The target is a helix-turn-helix transcriptional regulator from Thioalkalivibrio.

Target sequence: MPDNVQDPVYLSERDIARRYGVHPKTPWYWLKSSDFPEPVRLGPRCTRWRLEDLQAWEARRAGGTE

Starting antibody Fv, numbered sequentially along each chain: VH: EVQLQQSGAELVRAGSSVKMSCKASGYTFTDKSINWVKQRPGQGLEWIGYIRPRNGYIKYNEKFKGKTTLTVDKSSSTAYMQLRSLTSEDSAVYFCARLGNYSYLGESGYWGQGTTLTVSS VL: DISMTQGTSSLSARLGDRVTISCRASQDIKKLVNWYQQKPDGTVSLLIYYTSRLHSGVPSRFSGSGSGTDYSLTISTLEQEDIATYFCQQTFKYPPTFGGGTKLEIK

Folding the sequences together gives this model.
Amino acid sequence: MPDNVQDPVYLSERDIARRYGVHPKTPWYWLKSSDFPEPVRLGPRCTRWRLEDLQAWEARRAGGTE
Amino acid sequence: EVQLQQSGAELVRAGSSVKMSCKASGYTFTDKSINWVKQRPGQGLEWIGYIRPRNGYIKYNEKFKGKTTLTVDKSSSTAYMQLRSLTSEDSAVYFCARLGNYSYLGESGYWGQGTTLTVSS
Amino acid sequence: DISMTQGTSSLSARLGDRVTISCRASQDIKKLVNWYQQKPDGTVSLLIYYTSRLHSGVPSRFSGSGSGTDYSLTISTLEQEDIATYFCQQTFKYPPTFGGGTKLEIK
């Protein structure tokens, strides 16, 4: 089953902030300091995260990483 | 079209270091991580690590952390891998590979042709 | 580390045959499996990602399936250019790991 019934394909930093309860700048910090997924360039000034990439990242965290 | 052009074959003595290159073209270099992969002759593939040209973040396979150094030069769209304290176990083909269109860890969508390293005693 | 096992290291088949290459993970990898082809000249290319999604430019005779720990790559109608070694890879946990490879030859 999908984890999110309102499942947009691409998420902005604001959507990330809402999803994880963090500041909109936090995903950019995570890119510099962790394996947080790279965003996808949709246009010159339009960079978004794919939901599937975030779900894979979440699954790795939930899967009991040693 | 996306291309990764790797530097030529190396024959080096044990105990020395080598630095090989991976020049990217056909896309915005800072958008995608570059993976490095080792293949010993007739054997499987081992992931060495990746580097994000966007910000310099590096993730190493722990097996290679003391052996390897990953760097990038944004101005030339080139990734580098340095191997130190070479032994015969380092003789292999080394690939660079760009992350695919999606950010799945370890998904290598475009590969360089490989650099053959031979370490002599 | 998650180990990936390709139970068959070498496989011979005839042109036109349906070929299935298997890959088993040491734990559930949540469908985070990729498949790569290495041609005899050493060149490597991505075929399938996320279990079943075809990479751009890959012929439709290639398909992937599986869940949990068991995954497979299928070539529906084997062609001469499919002579290669095929590797599975999990990307569920760090470090991503590859199967040992299955060398496919045409009889």
């Amino acid at each position: 089953m999908p984890d999110n019934v309102q499942d947009p394909v691409y998420l902005s930093e604001r959507d990330i902030a809402r999803r994880y309860g963090v500041h909109p700048k936090t995903p950019w910090y995570w890119l510099k300091s962790s394996d947080f997924p790279e965003p996808v360039r949709l246009g010159p000034r339009c960079t978004r995260w794919r939901l599937e990439d975030l779900q894979a990242w979440e699954a790795r965290r939930a899967g009991g990483t040693e | 079209e996306v291309q990764l052009q790797q530097s030529g074959a190396e024959l080096v003595r044990a105990g020395s270091s080598v630095k090989m290159s991976c020049k990217a073209s056909g896309y915005t270099f800072t958008d995608k991580s570059i993976n490095w992969v080792k293949q010993r002759p007739g054997q499987g593939l081992e992931w060495i690590g990746y580097i994000r040209p966007r910000n310099g973040y590096i993730k190493y396979n722990e097996k290679f952390k003391g052996k390897t150094t990953l760097t990038v030069d944004k101005s030339s769209s080139t990734a580098y891998m340095q191997l130190r304290s070479l032994t015969s176990e380092d003789s292999a083909v080394y690939f660079c590979a760009r992350l695919g269109n999606y950010s799945y860890l370890g998904e290598s969508g475009y590969w360089g042709q490989g650099t053959t390293l031979t370490v002599s005693s | 580390d998650i180990s990936m096992t390709q139970g068959t290291s070498s496989l011979s088949a005839r042109l036109g045959d349906r070929v299935t290459i298997s890959c088993r993970a040491s734990q559930d990898i949540k469908k985070l499996v990729n498949w790569y082809q290495q041609k005899p000249d050493g060149t490597v290319s991505l075929l399938i990602y996320y279990t079943s999604r075809l990479h751009s430019g890959v012929p439709s005779r290639f398909s992937g399936s599986g869940s949990g720990t068991d995954y497979s790559l299928t070539i529906s109608t084997l062609e001469q250019e499919d002579i290669a070694t095929y590797f599975c890879q999990q990307t569920f946990k760090y470090p991503p790991t590859f199967g040992g490879g299955t060398k496919l030859e045409i009889k």

Every structure and binding effect described here is a computer prediction, not a measurement.

## Variant 1: VH 31 and VL 50

What happens with VH Asp31 to Arg and VL Tyr50 to Gln? Asp31, in CDR-H1, forms a salt bridge with target Arg41. Tyr50 has no stable contact.

Result: The pair is expected to hurt, so the starting design remains the incumbent, the best so far. Gln50 also makes no lasting contact, while Arg31 puts a positive charge beside target Arg41. Trading attraction for repulsion is the likely cost.

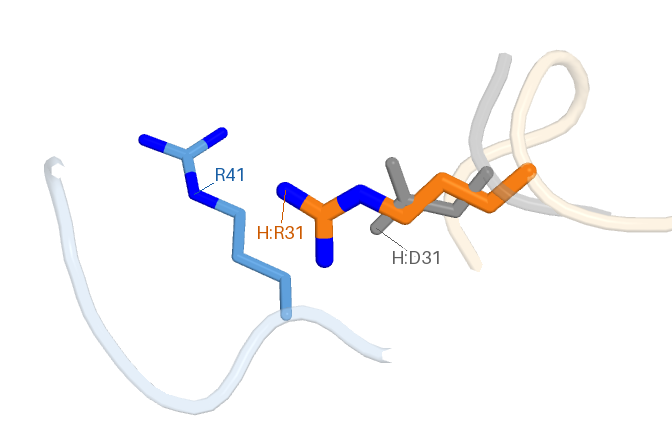
VH Asp31 to Arg beside target Arg41, with the old side chain gray, the new one orange and target residues blue. Here and below, any dashes link polar atoms that lie close in one sampled model; a bond that most other predictions lack is treated as absent in the text.

## Variant 2: VH 104 and 107

How does CDR-H3 take Tyr104 to Met and Glu107 to Asp? Tyr104 rests on the target's helical Glu52, Asp53 and Ala56. Glu107 has no regular partner.

Result: These mutations are expected to help, and both enter the incumbent. Met104 keeps only the Glu52 contact, but Asp107 gains a salt bridge with target Arg50, which VH Leu105 now touches too. The shorter acid may place its charge better, though neither mutation is tested alone.

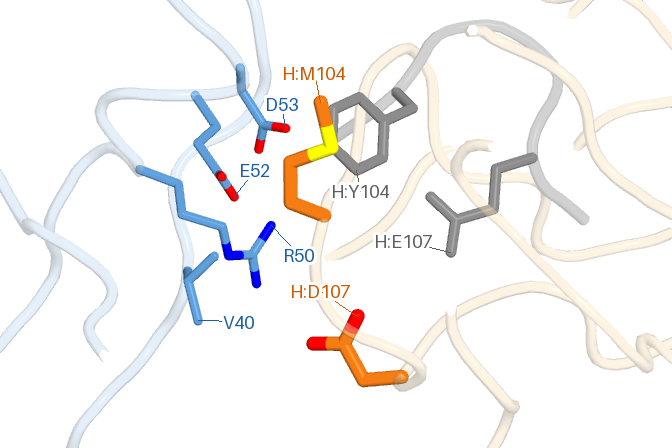
VH Tyr104 to Met and Glu107 to Asp near target Arg50, Glu52 and Asp53, with the old binder laid onto the new pose.

## Variant 3: VL 32 and 33

What do VL Leu32 to Phe and Val33 to Leu do in CDR-L1? Leu32 touches target Ala56, and Val33 has no stable contact.

Result: Predicted binding is about unchanged, and the incumbent stays. Phe32 spreads across target Ala56, Ala59 and Arg60, while Leu33 stays out of the interface. VL Phe92 loses its contact with Ala59, which may cancel the gain.

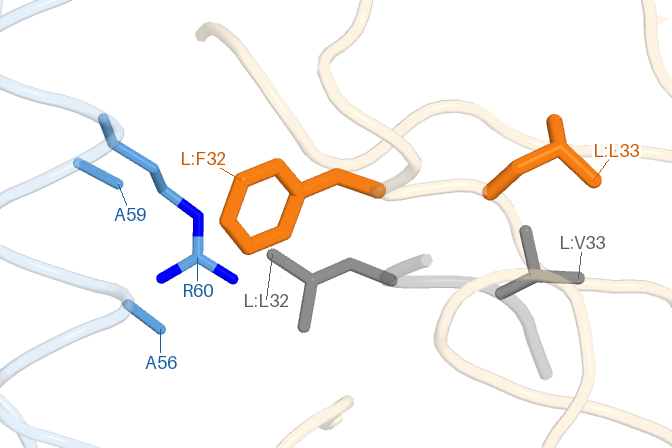
VL Leu32 to Phe and Val33 to Leu, with target Ala56, Ala59 and Arg60.

## Variant 4: VH 105 and VL 32

What if VL Leu32 to Phe comes with VH Leu105 to Asp? Leu32 sits on target Ala56, and Leu105 on target Arg50.

Result: This combination is expected to help and becomes the incumbent. Phe32 again covers Ala56, Ala59 and Arg60, and VH Met104 now reaches Ala56. Asp105 lies against Arg50 without a salt bridge, though the opposite charges may still suit each other. Phe32 brought no net gain in variant 3, so Asp105 or the pairing may be responsible.

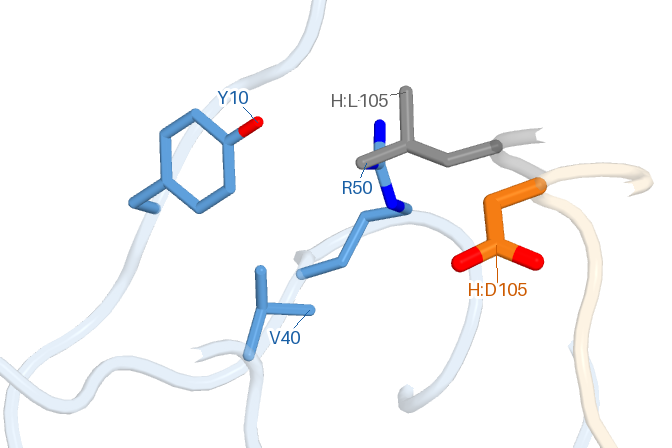
VH Leu105 to Asp, with target Tyr10, Val40 and Arg50.

## Variant 5: VH 52, VH 104 and VL 49

What follows from VH Arg52 to Leu, VH Met104 to Ile and VL Tyr49 to Ile? Arg52, in CDR-H2, hydrogen bonds to the target backbone at Leu31, Ser34 and Phe36 and forms a salt bridge with Glu38. Met104 touches target Glu52 and Ala56, and its backbone bonds to Asp53. Framework Tyr49 grazes target Val5.

Result: The set is expected to hurt badly and is dropped. The antibody can no longer be placed reliably on the target. Leucine cannot make any of Arg52's polar bonds, so that mutation is the main suspect.

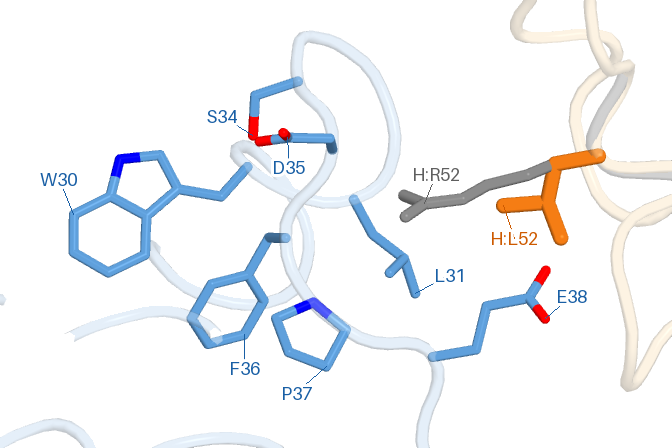
VH Arg52 to Leu near target Leu31, Ser34, Phe36 and Glu38, with the variant laid onto the earlier design's pose.

## Variant 6: VL 49 and 92

How do VL Tyr49 to Trp and Phe92 to Leu fare? Tyr49 brushes target Val5, while Phe92, in CDR-L3, lies against target Arg60 and Gly63.

Result: They are expected to hurt, and neither is kept. Trp49 finds no stable partner, and Leu92 only skims Arg60. A flat ring probably covers that arginine better than a branched side chain does.

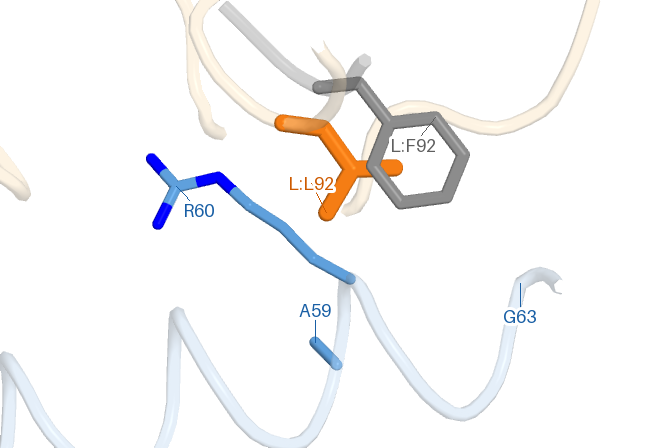
VL Phe92 to Leu, with target Ala59, Arg60 and Gly63.

## Variant 7: VH 102 and VL 56

What about VH Tyr102 to Leu with VL Ser56 to Arg? Tyr102 makes slight contact with target Arg60, and Ser56 has no regular partner.

Result: The expected effect is roughly neutral, leaving the incumbent in place. Leu102 rests on Arg60 and bonds to it through its backbone, while Arg56 engages nothing consistently. The contacts do not explain why the added bond brings no gain.

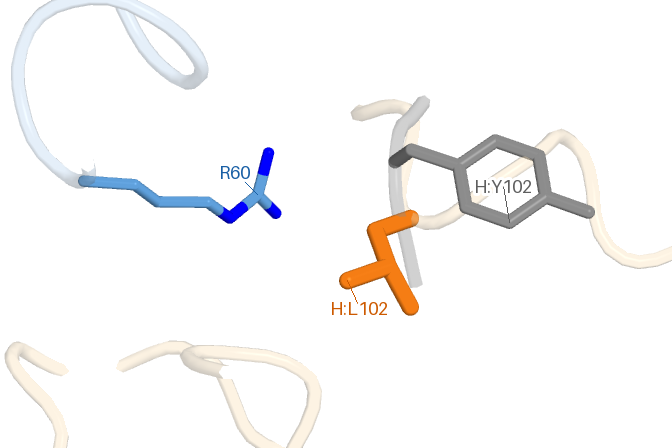
VH Tyr102 to Leu beside target Arg60.

## Variant 8: VH 105, VL 33 and VL 94

What comes of VH Asp105 to Tyr, VL Val33 to Leu and VL Tyr94 to His? Asp105 touches target Arg50, Tyr94 touches target Asp35, and Val33 has no stable contact.

Result: Together they are expected to help, and all three join the incumbent. Tyr105 spans target Val5, Pro8, Arg50, Glu52 and Asp53. Neither Leu33 nor His94 holds a contact, but VH Tyr50 and Lys59 now engage Asp35. The broad tyrosine footprint is a plausible cause, though the rearrangement at Asp35 may contribute.

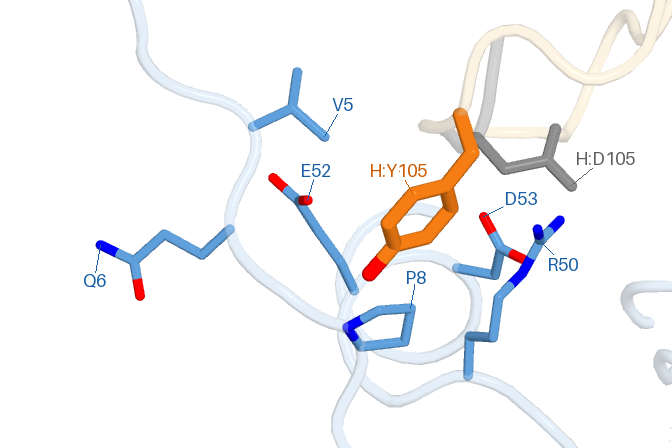
VH Asp105 to Tyr among target Val5, Pro8, Arg50, Glu52 and Asp53.

## Variant 9: VH 50 and VL 53

What is the effect of VH Tyr50 to Leu and VL Arg53 to Tyr? Tyr50 hydrogen bonds to target Asp35. Arg53, in CDR-L2, touches target Val5 and forms a salt bridge with Glu52.

Result: Expect these to hurt considerably; the incumbent holds. Leu50 loses the bond, VH Lys59 also leaves Asp35, and Tyr53 just brushes target Asn4. Two target acids lose charged partners, which likely explains the drop.

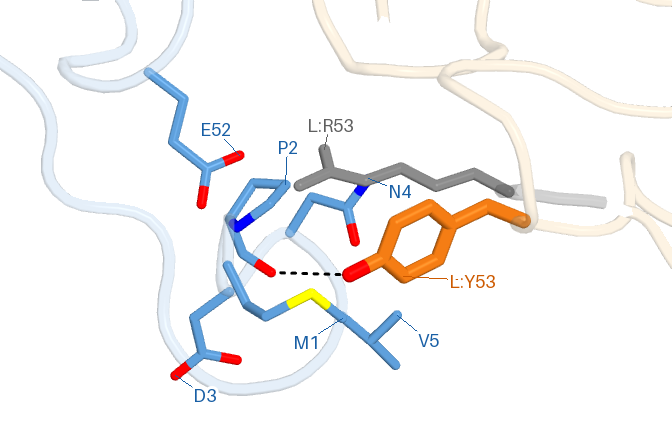
VL Arg53 to Tyr, with target Asn4, Val5 and Glu52.

## Variant 10: VH 28, VH 103 and VL 92

Where do VH Thr28 to Lys, VH Ser103 to Gly and VL Phe92 to Ser lead? Thr28 grazes target Arg41, Ser103 hydrogen bonds to target Arg50, and Phe92 rests on target Arg60.

Result: The trio is expected to hurt and is set aside. Lys28 brings a like charge near Arg41, Gly103 loses the Arg50 bond, and Ser92 scarcely reaches Arg60. Any of these could outweigh the new contacts from VH Asn101 to target Pro37 and Glu38.

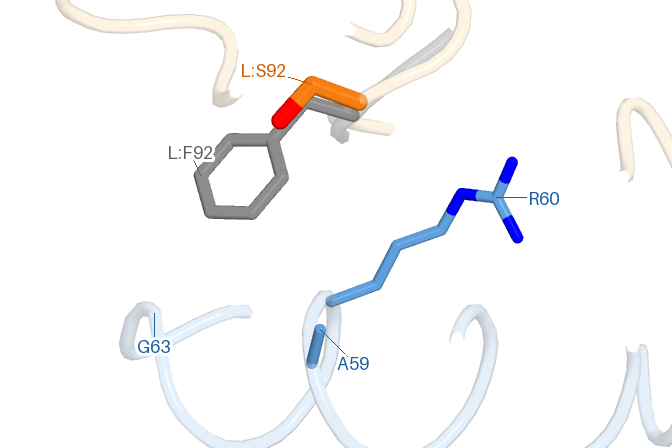
VL Phe92 to Ser, with target Ala59, Arg60 and Gly63.

## Variant 11: VH 30, VH 52 and VL 50

How do VH Thr30 to Ser, VH Arg52 to Lys and VL Tyr50 to Leu play out? Thr30 skims target Arg41, and VL Tyr50 has no stable contact. Arg52 has its three bonds to the target backbone and its salt bridge, and lies against Leu31 and Glu38.

Result: Although two mutations are conservative, the variant is expected to hurt greatly and is discarded. Lys52 keeps the polar bonds but loses the close packing, and contacts to target Asp35 and Pro39 fall away elsewhere. Ser30 grazes Glu38, and Leu50 has no partner. Arginine's broad, flat tip may matter as well as its charge.

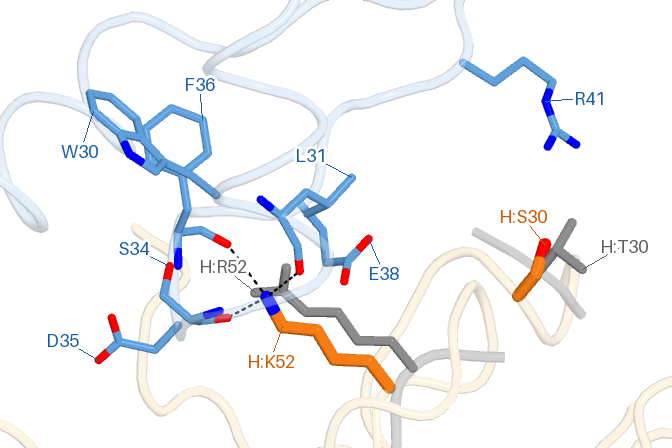
VH Arg52 to Lys and Thr30 to Ser, with target Leu31, Ser34, Phe36, Glu38 and Arg41.

## Variant 12: VH 33, VH 57 and VL 52

What changes with VH Ser33 to His, VH Tyr57 to Thr and VL Ser52 to Asp? VH Ser33 hydrogen bonds to target Glu38, Tyr57 covers target Lys32, Ser33 and Ser34, and Ser52 brushes target Asp3.

Result: These are expected to hurt a lot, so none is kept. His33 touches Glu38 without the bond, Thr57 reaches only Lys32, and Asp52 has no lasting contact. Threonine is probably too small to cover this helix end.

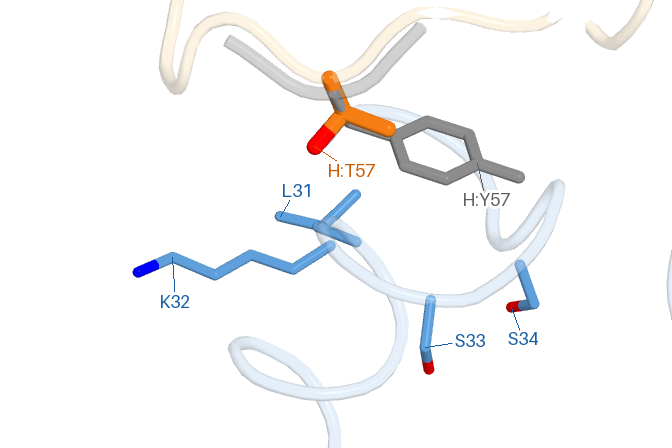
VH Tyr57 to Thr, with target Lys32, Ser33 and Ser34.

## Variant 13: VH 31, VH 103 and VL 53

How does the interface respond to VH Asp31 to Gly, VH Ser103 to Met and VL Arg53 to Lys? Asp31 pairs with target Arg41, Ser103 bonds to target Arg50, and Arg53 meets target Val5 and Glu52.

Result: The mutations are expected to hurt severely, and the incumbent stands. Lys53 preserves the Glu52 salt bridge but leaves Val5, while Gly31 and Met103 make only glancing contacts. Losing polar bonds to two target arginines is a likely cause.

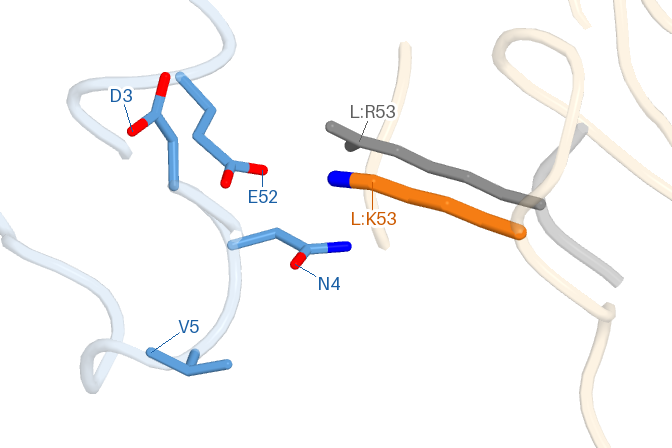
VL Arg53 to Lys, with target Val5 and Glu52.

## Variant 14: VH 54, VH 105 and VL 92

What do VH Arg54 to Gly, VH Tyr105 to Pro and VL Phe92 to Leu bring? Arg54 forms a salt bridge with target Glu38 and touches Pro39, though it sits near the like-charged Arg41. Tyr105 spans its target patch around Arg50, and Phe92 rests on target Arg60.

Result: This set is also dropped, as it is expected to hurt heavily. Gly54 and Pro105 lose their hold, and Leu92 skims target Ala59 and Arg60. Much of the contact surface goes, and proline may also reshape CDR-H3.

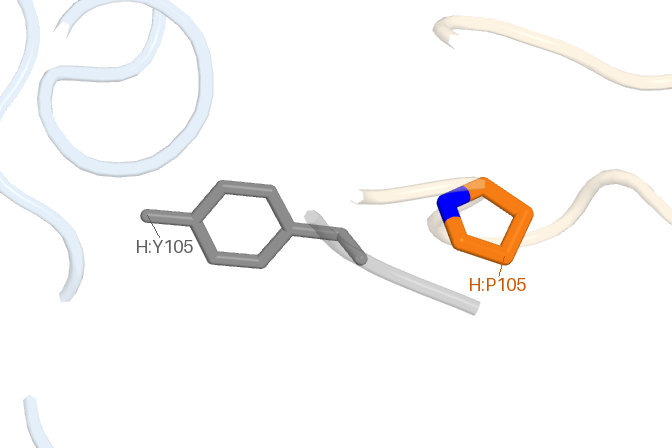
VH Tyr105 to Pro, with the old binder laid onto the new pose and no target residue near enough to draw.

## Variant 15: VH 31 and VL 32

What happens on changing VH Asp31 to Asn and VL Phe32 to Leu? Asp31 pairs with target Arg41, and Phe32 covers target Ala56, Ala59 and Arg60.

Result: Both are left behind, since together they are expected to hurt substantially. Asn31 has aspartate's shape without its charge and loses the salt bridge. Leu32 reaches only Ala56. Every variant that replaces Asp31 fares worse, suggesting its charge matters, though each carries other mutations.

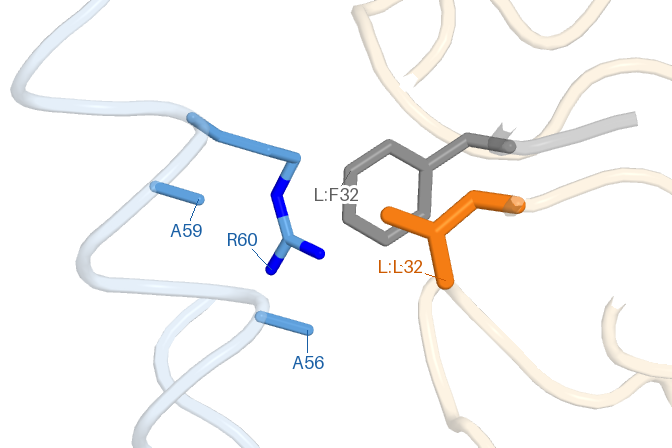
VL Phe32 to Leu, with target Ala56, Ala59 and Arg60.

## Variant 16: VH 52 and 104

How do VH Arg52 to Ile and Met104 to Leu turn out? Arg52 binds the target backbone and Glu38, while Met104 meets target Glu52, Asp53 and Ala56.

Result: They are expected to hurt sharply and are not kept. As in variant 5, no dependable binding position emerges. Losing Arg52's bonds is the likelier reason, but both variants also replace Met104 with a branched residue.

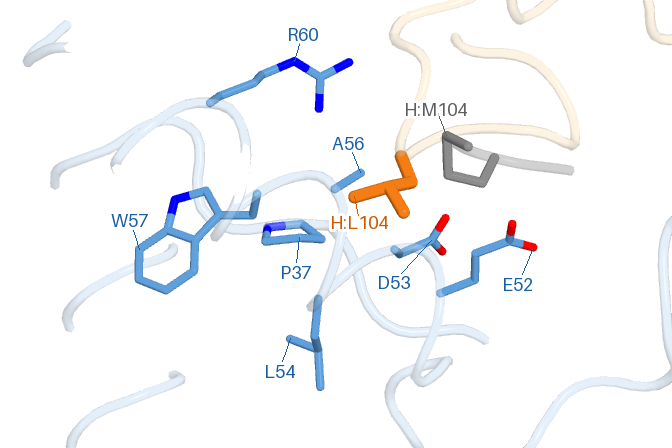
VH Met104 to Leu near target Glu52, Asp53 and Ala56, with the variant laid onto the earlier design's pose.

## Variant 17: VH 32 and 103

What about VH Lys32 to Ser with Ser103 to Tyr? Lys32 sits near the like-charged target Arg50, to which Ser103 hydrogen bonds.

Result: The incumbent stays, because the pair is expected to hurt markedly. Ser32 removes the repulsion, and Tyr103 touches target Asp53 and Ala56, bonding to Asp53 through its backbone. But the Arg50 bond goes, as do VH Tyr50's bond to target Asp35 and VH Asn101's to Arg60. Those losses may outweigh the gains.

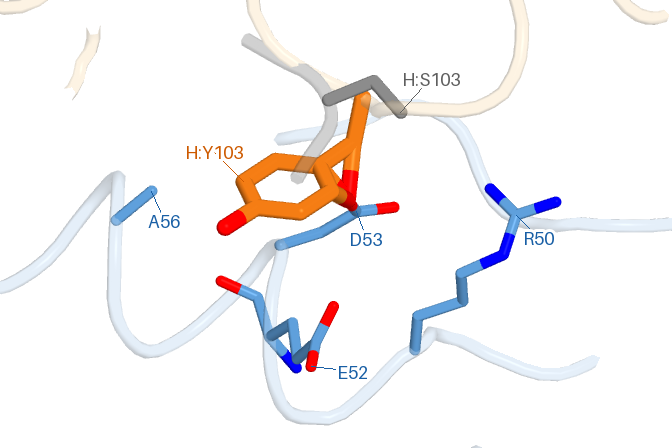
VH Ser103 to Tyr, with target Arg50, Asp53 and Ala56.

## Variant 18: VL 32 and 50

What results from VL Phe32 to Glu and Tyr50 to His? Phe32 lies across target Ala56, Ala59 and Arg60, and VL Tyr50 has no stable contact.

Result: These mutations are expected to hurt and are dropped. Glu32 gains a salt bridge with Arg60 but gives up the packing, and His50 finds no partner. An exposed charge pair may be worth less than a ring covering two alanines.

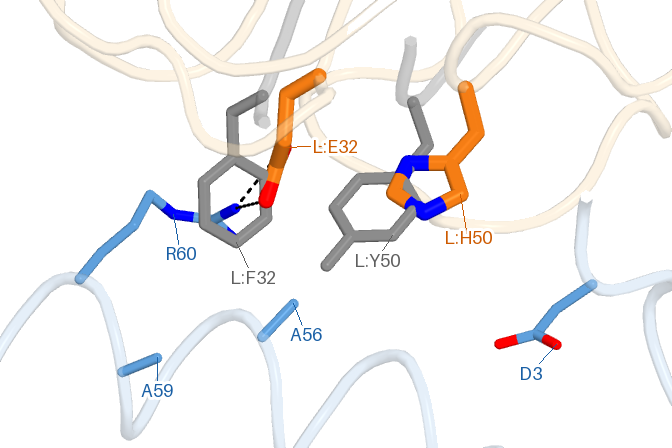
VL Phe32 to Glu and Tyr50 to His, with target Asp3, Ala56, Ala59 and Arg60.

## The best design

Variant 8 is the overall best, with a confidently modelled interface and far better predicted binding than the start. It carries VH Tyr104 to Met, Leu105 to Tyr and Glu107 to Asp, plus VL Leu32 to Phe, Val33 to Leu and Tyr94 to His.

Final sequence: VH: EVQLQQSGAELVRAGSSVKMSCKASGYTFTDKSINWVKQRPGQGLEWIGYIRPRNGYIKYNEKFKGKTTLTVDKSSSTAYMQLRSLTSEDSAVYFCARLGNYSMYGDSGYWGQGTTLTVSS VL: DISMTQGTSSLSARLGDRVTISCRASQDIKKFLNWYQQKPDGTVSLLIYYTSRLHSGVPSRFSGSGSGTDYSLTISTLEQEDIATYFCQQTFKHPPTFGGGTKLEIK

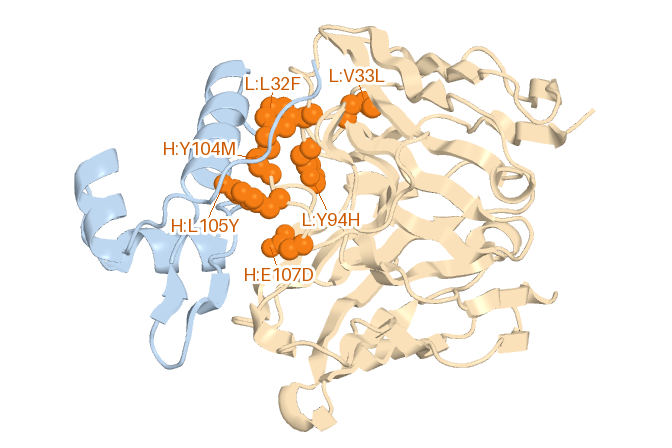
The final complex, with the target pale blue, the binder pale orange and side chains that differ from the start as orange spheres.

## What this target wants

Mutations always came in groups, so preferences at single positions are inferences. The predictions favor arginine at VH 52, bonding to the target's Leu31, Ser34 and Phe36 backbone and to Glu38. They also favor matched charges: VH Asp31 and Asp107 for target Arg41 and Arg50, and VH Arg54, VH Lys59 and VL Arg53 for target Glu38, Asp35 and Glu52.

Aromatic rings suit the broader patches: VH Tyr57 over target residues 32 to 34, VH Tyr105 between target Val5 and Asp53, and VL Phe32 and Phe92 around target Arg60. VH Met104 fits against the target helix at Glu52 and Ala56, while VH Ser33, Tyr50 and Ser103 supply hydroxyls for target Glu38, Asp35 and Arg50.

The predictions disfavor adding positive charge near target Arg41, removing the acid that pairs with it, shrinking those rings, losing those hydroxyls and, above all, replacing VH Arg52.